Side-chain substitutions in a minibinder against a DUF7253 protein

The target was a DUF7253 domain-containing protein from unclassified Caudoviricetes, possibly a single domain of it, and the binder was a 74-residue minibinder. All structures were computed, and the effect of each change was judged from a modelled interface rather than measured.

Target sequence: MSKFSGKLGFVTTVESEEGVYLEERKEVPAKGFLRRISNRYKNSDSVNTNLRLSNEVSVIATPWMNNHLMDLRYVVWKGSKWEVQSVSIDPPRVTINLGGLYAHV

Starting design: DEIEELLAILRALPPRRHDPVVQRLIEYMIDYIFSLRKGGKSKLTINFGKENEVIRELYQIFIKILDIIEKEKD

Backbone model:
């Protein structure tokens, strides 16, 4: 477990008019703790064992974060954007499970 | 009371396709709320996927309930 310092990326899609969609992004600085989670997955009846490494980030949730939690899409860490796969609500903290790099165009 | 009304709404969301993922999330949300009211601790995990719109709607009801519970503790 190590200290985390990065940003939380919130993304919304706003239809401005006439089927025109705009993507709005807001990045919020966050500090907390990060740990690497090893998920050994054996769903194929002993066919294979895939080790999945993911990072888990735990931060203190603000009221604003709690209200916009369903818009959390990525975490900025180590110069890259990492996709948020799930969130866990554990007041006063929110735990964020990261996957691979966040896809963006 | 207000919480019971919101719980009823959460349980009886408008006619939607019964989706096991959504139904399980509702059950977890309800369990979380009851545990919190008893002074316990629980953890609710929300996985992002293709039902994000429905999950967002559920989450709005959920956080309203949590806000009421928090205000009652003051």
């Amino acid at each position: 477990m190590s200290k985390f310092s990065g940003k939380l990326g919130f993304v919304t899609t706003v239809e401005s008019e006439e089927g025109v969609y705009l993507e709005e992004r807001k990045e919020v600085p966050a500090k907390g703790f990060l740990r690497r989670i090893s998920n050994r997955y054996k769903n194929s009846d002993s066919v294979n064992t895939n080790l999945r490494l993911s990072n888990e980030v735990s931060v203190i949730a603000t009221p604003w974060m709690n209200n916009h939690l369903m818009d959390l899409r990525y975490v900025v860490w180590k110069g890259s954007k990492w996709e948020v796969q799930s969130v866990s609500i554990d007041p006063p903290r929110v735990t964020i499970n990261l996957g691979g790099l966040y896809a963006h165009v | 009371d207000e919480i019971e009304e919101l719980l009823a709404i959460l349980r009886a969301l408008p006619p939607r396709r019964h989706d096991p993922v959504v139904q399980r999330l509702i059950e977890y949300m309800i369990d979380y709320i009851f545990s919190l009211r008893k002074g316990g601790k629980s953890k609710l995990t929300i996985n992002f996927g293709k039902e994000n719109e429905v999950i967002r709607e559920l989450y709005q009801i959920f956080i309203k309930i949590l806000d009421i519970i928090e205000k009652e503790k003051d």

The starting design laid a strand alongside a strand of the target. Binder residues Leu44, Ile46 and, in the following loop, Phe48 made backbone hydrogen bonds with target Ile89, Val87 and Gln85, respectively. Ile46 and Phe48 also rested against target Met70, as did Tyr59 from the binder's third helix. Salt bridges joined binder Lys41 to target Asp90 and binder Arg56 to target Asp71.

Each mutant was made from the template, meaning the best design so far, and compared with it. Residues belong to the binder unless identified as the target's.

1. With Y32F+L44Q+F48A, the modelled interface deteriorated sharply. Tyr32 in the second helix had only grazed the target, but Leu44 had packed against target Ile89, and Phe48 against target Met70, Val84 and Val87. The mutant could not be placed reliably. Lost hydrophobic contact was a plausible cause, although no single substitution could be blamed.

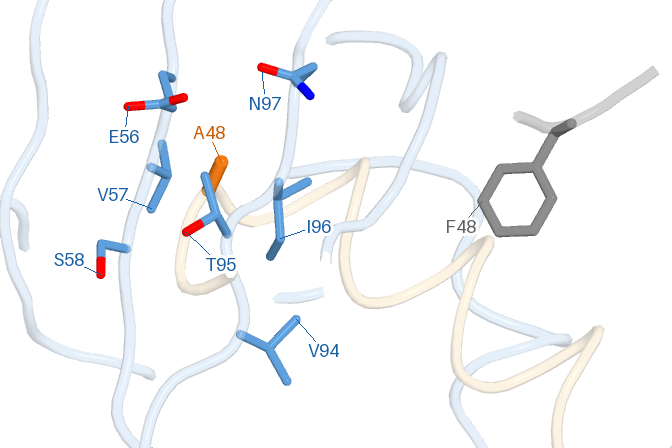
F48A, with the mutant laid onto the template's pose, showing the old side chain in gray, the new one in orange and target residues, including Glu56, Val57 and Thr95, in blue. In every panel, a dashed line is a polar contact in that particular model; the text follows the consensus of the predictions, so the two can differ.

2. Predicted affinity was far lower for I46R+F48V. Both original side chains had lain against target Met70, and no dependable binding geometry emerged without them. Introducing a charge beside this nonpolar patch while shrinking a neighbouring side chain probably spoiled the fit.

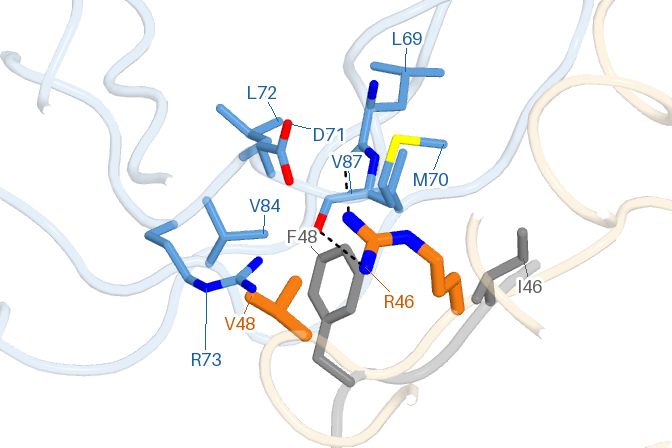
I46R and F48V with target Met70, Val84 and Val87.

3. N52R+R56K improved the modelled interface and became the template. In the third helix, Asn52 had lacked a steady partner, whereas Arg52 hydrogen-bonded to the backbone of target Met70 and lay against target Arg73 despite their like charges. Lys56 kept the salt bridge to target Asp71, added packing with target Met70 and avoided the former close approach to target Arg73. Either substitution could have helped.

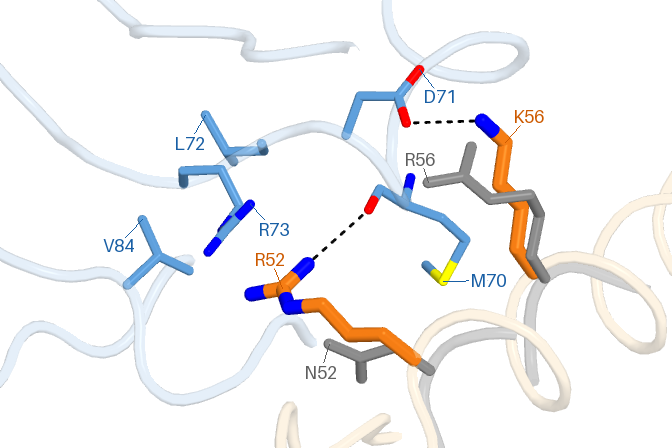
N52R and R56K with target Met70, Asp71 and Arg73.

4. N47Q+R52N left predicted affinity essentially unchanged, and the template was retained. On the strand, Gln47 preserved contact with target Ser86 and added a hydrogen bond to it, while the return to Asn52 gave up the contacts with target Met70 and Arg73. A gain and a loss may have cancelled.

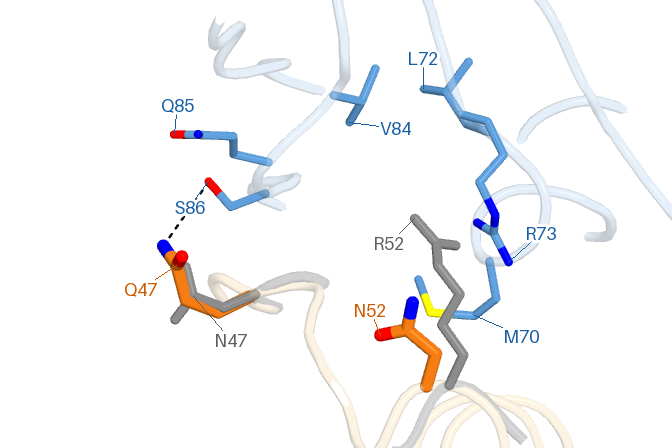
N47Q and R52N with target Met70, Arg73 and Ser86.

5. R52V+Y59S lowered predicted affinity greatly. Tyr59 had spread across target Asn66, Leu69 and Met70 and hydrogen-bonded to the backbone of the first. Serine has a hydroxyl but lacks the ring's reach, and valine cannot reproduce the side-chain hydrogen bonding of Arg52. These losses might explain why no reliable complex was obtained.

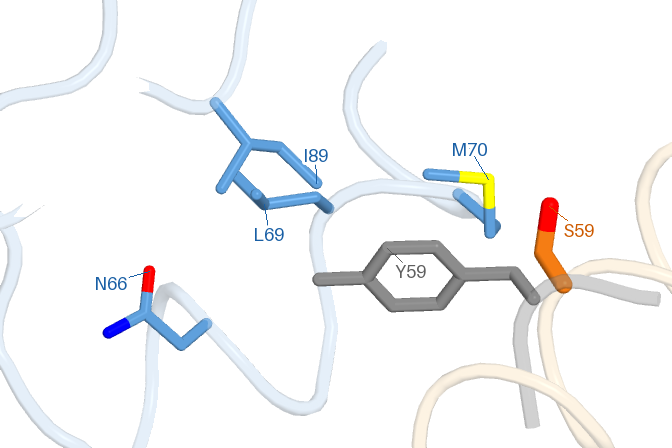
Y59S with target Asn66, Leu69, Met70 and Ile89.

6. The modelled interface deteriorated severely with R52L+Y59H+Q60R. Gln60 had only brushed target Asn67, whereas Arg52 and Tyr59 had both bonded to the target's backbone. The mutant's position was uncertain, so its contacts could not be read. Histidine, smaller and more polar, may have replaced tyrosine poorly, but Arg52 was again lost alongside it.

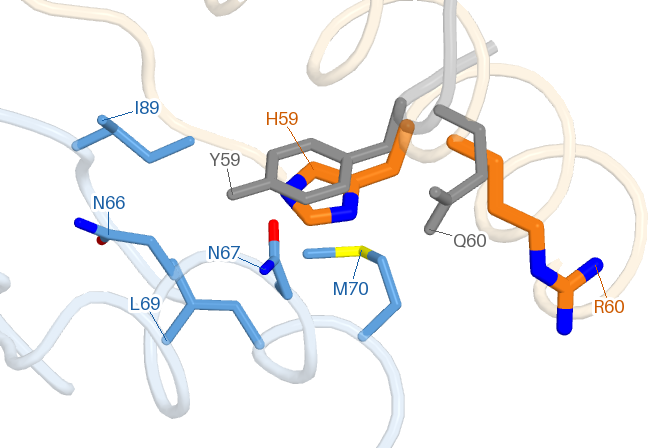
Y59H and Q60R with target Asn66, Asn67 and Met70.

7. Predicted affinity was higher for D1S+N47Q, and both substitutions were carried forward. Position 1 had no steady target contact before or after, and Gln47 only skimmed target Gln85 and Ser86, where Asn47 had packed against the latter. The contacts did not explain the gain. However, N47Q had brought no net benefit when paired with R52N, which suggested that Arg52 was useful.

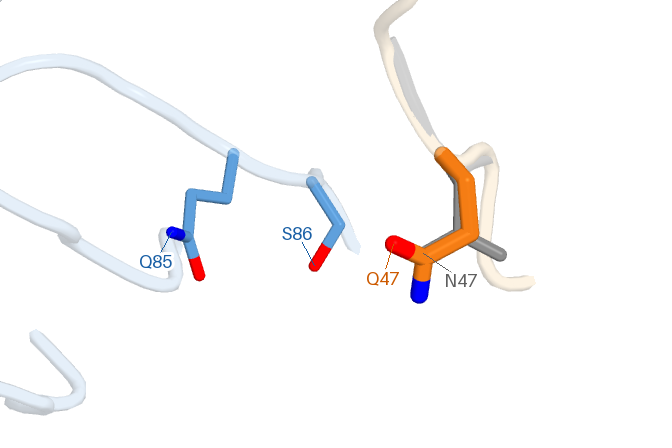
N47Q with target Gln85 and Ser86.

8. K41L+I46L gave lower predicted affinity. Loop residue Lys41, by now only lightly touching target Asp90 and Pro91, gave way to a leucine with no steady contact. Leu46 kept its backbone bond and added packing with target Val87, and Ile55 settled against target Met70, but Leu44 lost its packing with target Ile89, as did Phe48 with target Ser86. Isoleucine's beta-branched shape may have suited the strand better.

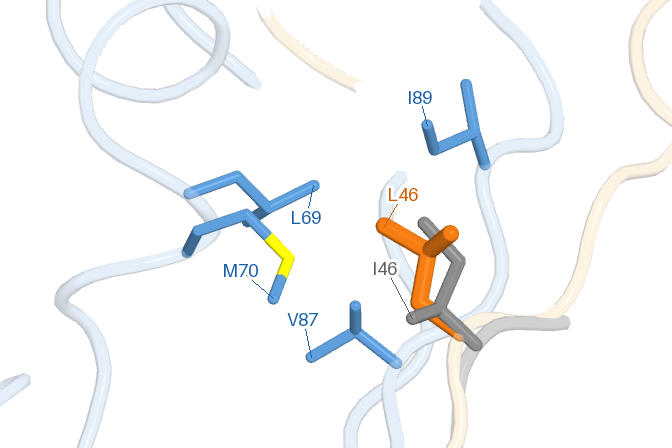
I46L with target Met70, Val87 and Ile89.

9. F62A+I63F caused a large deterioration of the modelled interface. In the third helix, Phe62 had been in marginal contact with target Ile89, and Ile63 had rested on target Asn67. No trustworthy placement was found for the mutant. Removing one ring could have loosened the binder's own packing, while adding the other could have crowded the interface.

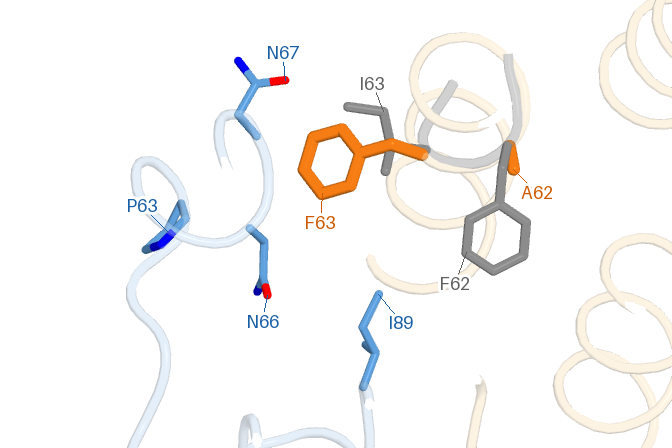
F62A and I63F with target Pro63, Asn66, Asn67 and Ile89.

10. For K43E+Y59W, predicted affinity was lower. Loop position 43 stayed against target Ser88 despite the charge reversal, though glutamate may have been unwelcome near target Asp90. Trp59 retained the hydrogen bond to the backbone of target Asn66 and contact with target Leu69, Met70 and Ile89, but no longer packed against that asparagine. The larger ring perhaps fitted less closely.

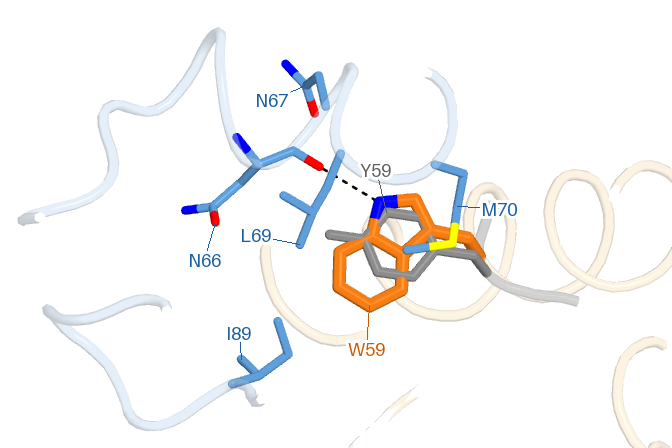
Y59W with target Asn66, Leu69, Met70 and Ile89.

11. The modelled interface improved with S42P+F48L+G49N, which became the template. Leu48 kept the backbone bond to target Gln85 and the packing with target Met70 and Val87, while giving up phenylalanine's packing along target Val84 to Ser86. Pro42 and Asn49 made only glancing contacts, and Lys43 shifted from target Ser88 to target Asp90. All three substitutions lay in loops flanking the strand, so better loop geometry was a possible explanation.

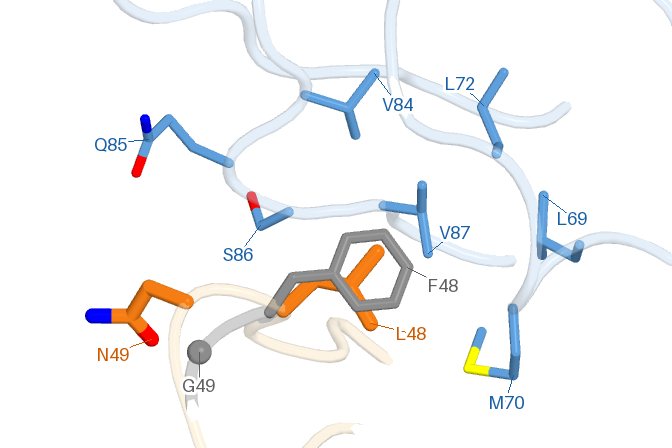
F48L and G49N with target Met70, Val84, Gln85 and Val87.

12. Q47D+I55A lowered predicted affinity. Before and after, position 47 merely grazed target Gln85 and Ser86, as helical position 55 did target Met70. Tyr32 and Lys43 even gained packing, with target Ile89 and Ser88 respectively, so the contacts did not account for the decline. Aspartate's low strand propensity or weaker internal support from alanine might have contributed.

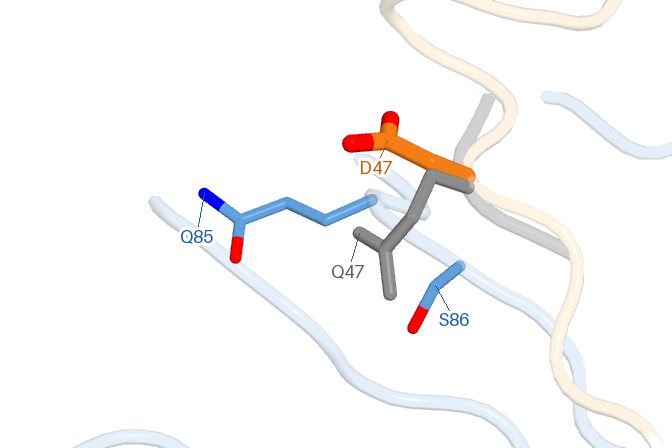
Q47D with target Gln85 and Ser86.

13. With R17D+K43R+I55A, the modelled interface deteriorated. Loop position 17 remained without a steady partner, and Ala55 kept faint contact with target Met70. Arg43 lay against target Ser88 instead of target Asp90, while Asn49 gained packing and a backbone bond with target Gln85. No cause was evident, although I55A had now appeared in two unfavorable mutants.

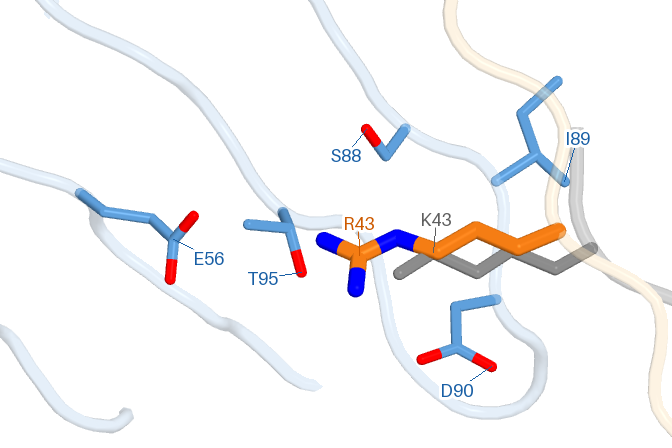
K43R with target Ser88, Ile89 and Asp90.

14. Predicted affinity was much lower for I46V+R52L. Val46 preserved isoleucine's contacts with target Met70 and Val87. Leu52, however, scarcely reached target Arg73 and lost the hydrogen bonds that Arg52 had made in this template to the backbone of target Met70 and Leu72. Lys56 also left target Met70 and approached the like-charged target Arg73. The contacts pointed toward position 52, without excluding a cost from the smaller valine.

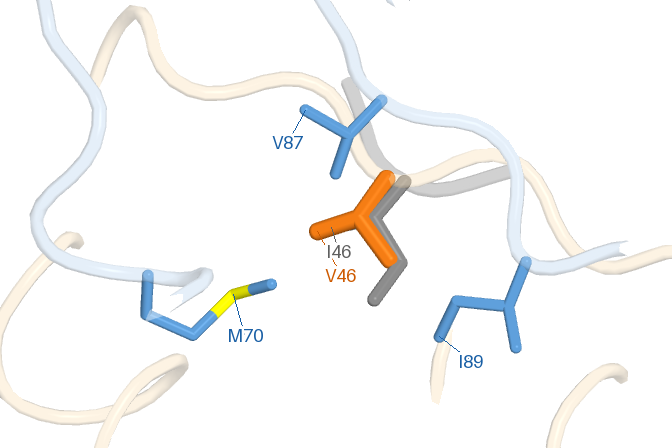
I46V with target Met70, Val87 and Ile89.

15. L48V+Y59F made the modelled interface deteriorate markedly. Val48 kept leucine's contacts and added packing with target Val84 and Gln85. Phe59 still covered target Leu69 and Met70 and reached target Ile89, but lost both the hydrogen bond and the packing with target Asn66. Arg52 also lost its bond to target Leu72. The missing tyrosine hydroxyl was a likely contributor, though it was never tested alone.

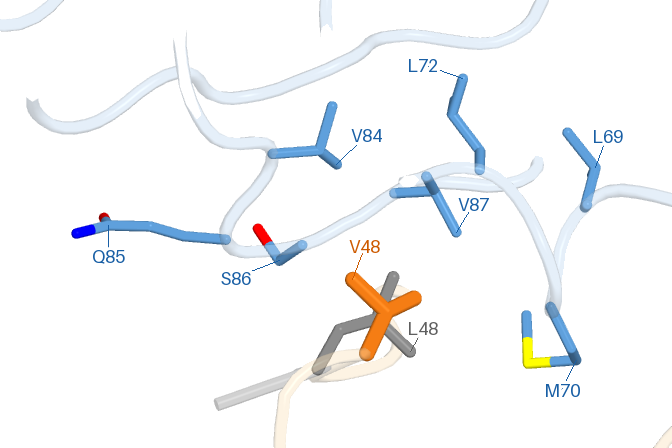
L48V with target Met70, Val84, Gln85 and Val87.

16. P42Q+K56D resulted in lower predicted affinity. Gln42, like proline, only skirted target Ile89 and Asp90. Asp56 stayed against target Met70 but forfeited the salt bridge to target Asp71, and Arg52 no longer bonded to target Leu72. Replacing a complementary charge with a like one offered the simplest explanation.

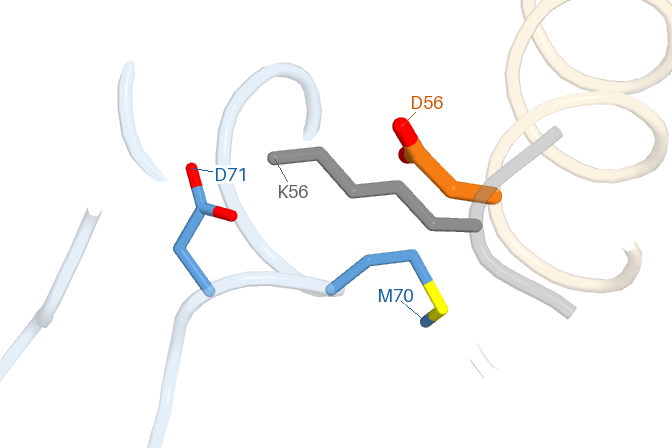
K56D with target Met70 and Asp71.

17. A steep deterioration of the modelled interface followed Y32A+L44R. Tyr32 had lightly touched target Ile89 and Pro91, and Leu44 had paired with the backbone of target Ile89. The mutant had no well-defined bound position. Because arginine can make the same backbone bond, the damage more plausibly came from its charge or from lost hydrophobic support at either site.

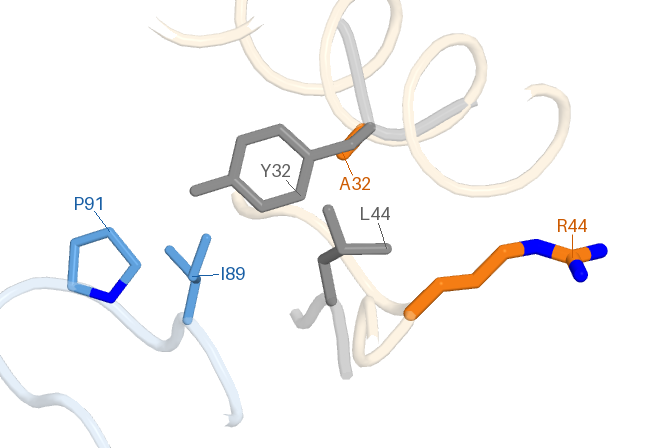
Y32A and L44R, with the mutant laid onto the template's pose, shown with target Ile89 and Pro91.

18. K43N+I46L+Q47T had far lower predicted affinity. Asn43 made only slight contacts where lysine had packed against target Asp90, and Thr47 remained as peripheral as glutamine. Leu46 kept isoleucine's contacts and added packing with target Val87 and Ile89. These changes did not explain so large a drop, but once again broader contact by Leu46 came with a poorer result.

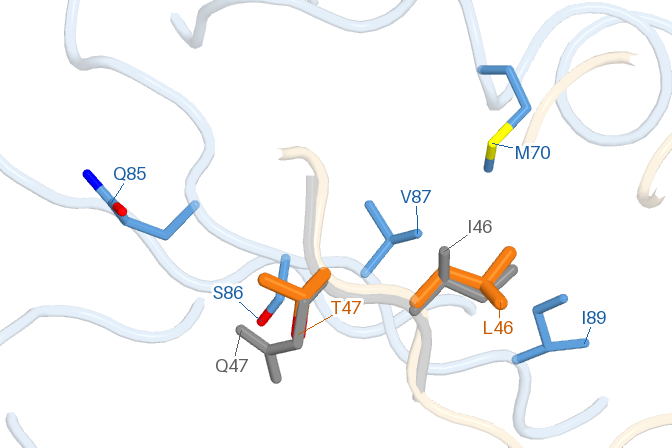
I46L and Q47T with target Met70, Ser86, Val87 and Ile89.

19. The modelled interface deteriorated with K43Y+K56W. Tyr43 retained contact with target Asp90 and added packing and a hydrogen bond with target Ser88. Trp56 still lay against target Met70 but could not form the salt bridge to target Asp71. As with Asp56, packing seemed insufficient without the positive charge, although the charge at position 43 was removed too.

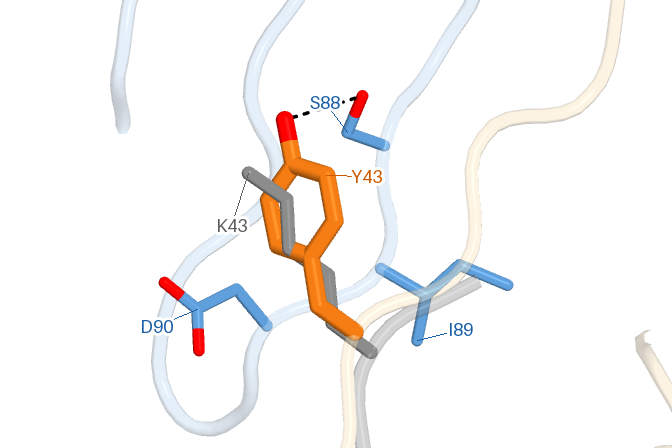
K43Y with target Ser88, Ile89 and Asp90.

The best design overall was mutant 11, which carried D1S+S42P+N47Q+F48L+G49N+N52R+R56K relative to the start. Its interface was modelled with confidence, and its predicted affinity was far higher than that of the starting design.

Final design: SEIEELLAILRALPPRRHDPVVQRLIEYMIDYIFSLRKGGKPKLTIQLNKEREVIKELYQIFIKILDIIEKEKD

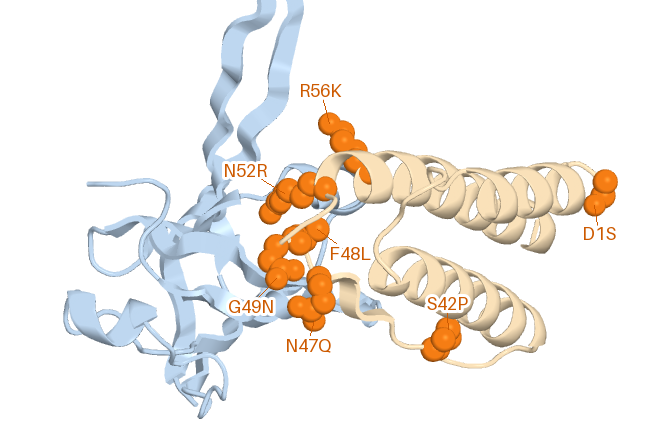
The whole final complex, with the target in pale blue, the binder in pale orange and the side chains that differ from the start as orange spheres.

The predictions favored a binder that paired with the target's strand and gathered side chains around target Met70. Leu44, Ile46 and Leu48 supplied the backbone pairing, supported by a hydrogen bond from Thr45 to target Ser88. The preferred side chains were hydrophobic: leucine at 44, isoleucine at 46, and leucine or phenylalanine at 48.

On the third helix, the predictions favored side chains that combined packing with a polar interaction: arginine at 52 for the backbone of target Met70 and Leu72, lysine at 56 for target Asp71, and tyrosine at 59 for the backbone of target Asn66. Lys43 against target Asp90 and Ile63 against target Asn67 completed the interface.

Because every mutant combined substitutions, the warnings for individual positions remained inferences. The predictions argued against polar or charged residues at 44 and 46, leucine or valine at 46, small residues at 48 and 55, loss of the positive charge at 56, and replacement of Lys43, Arg52, Tyr59 or the Phe62 and Ile63 pair. They favored keeping the hydrogen bonds and salt bridge around the hydrophobic patch over simply adding contact.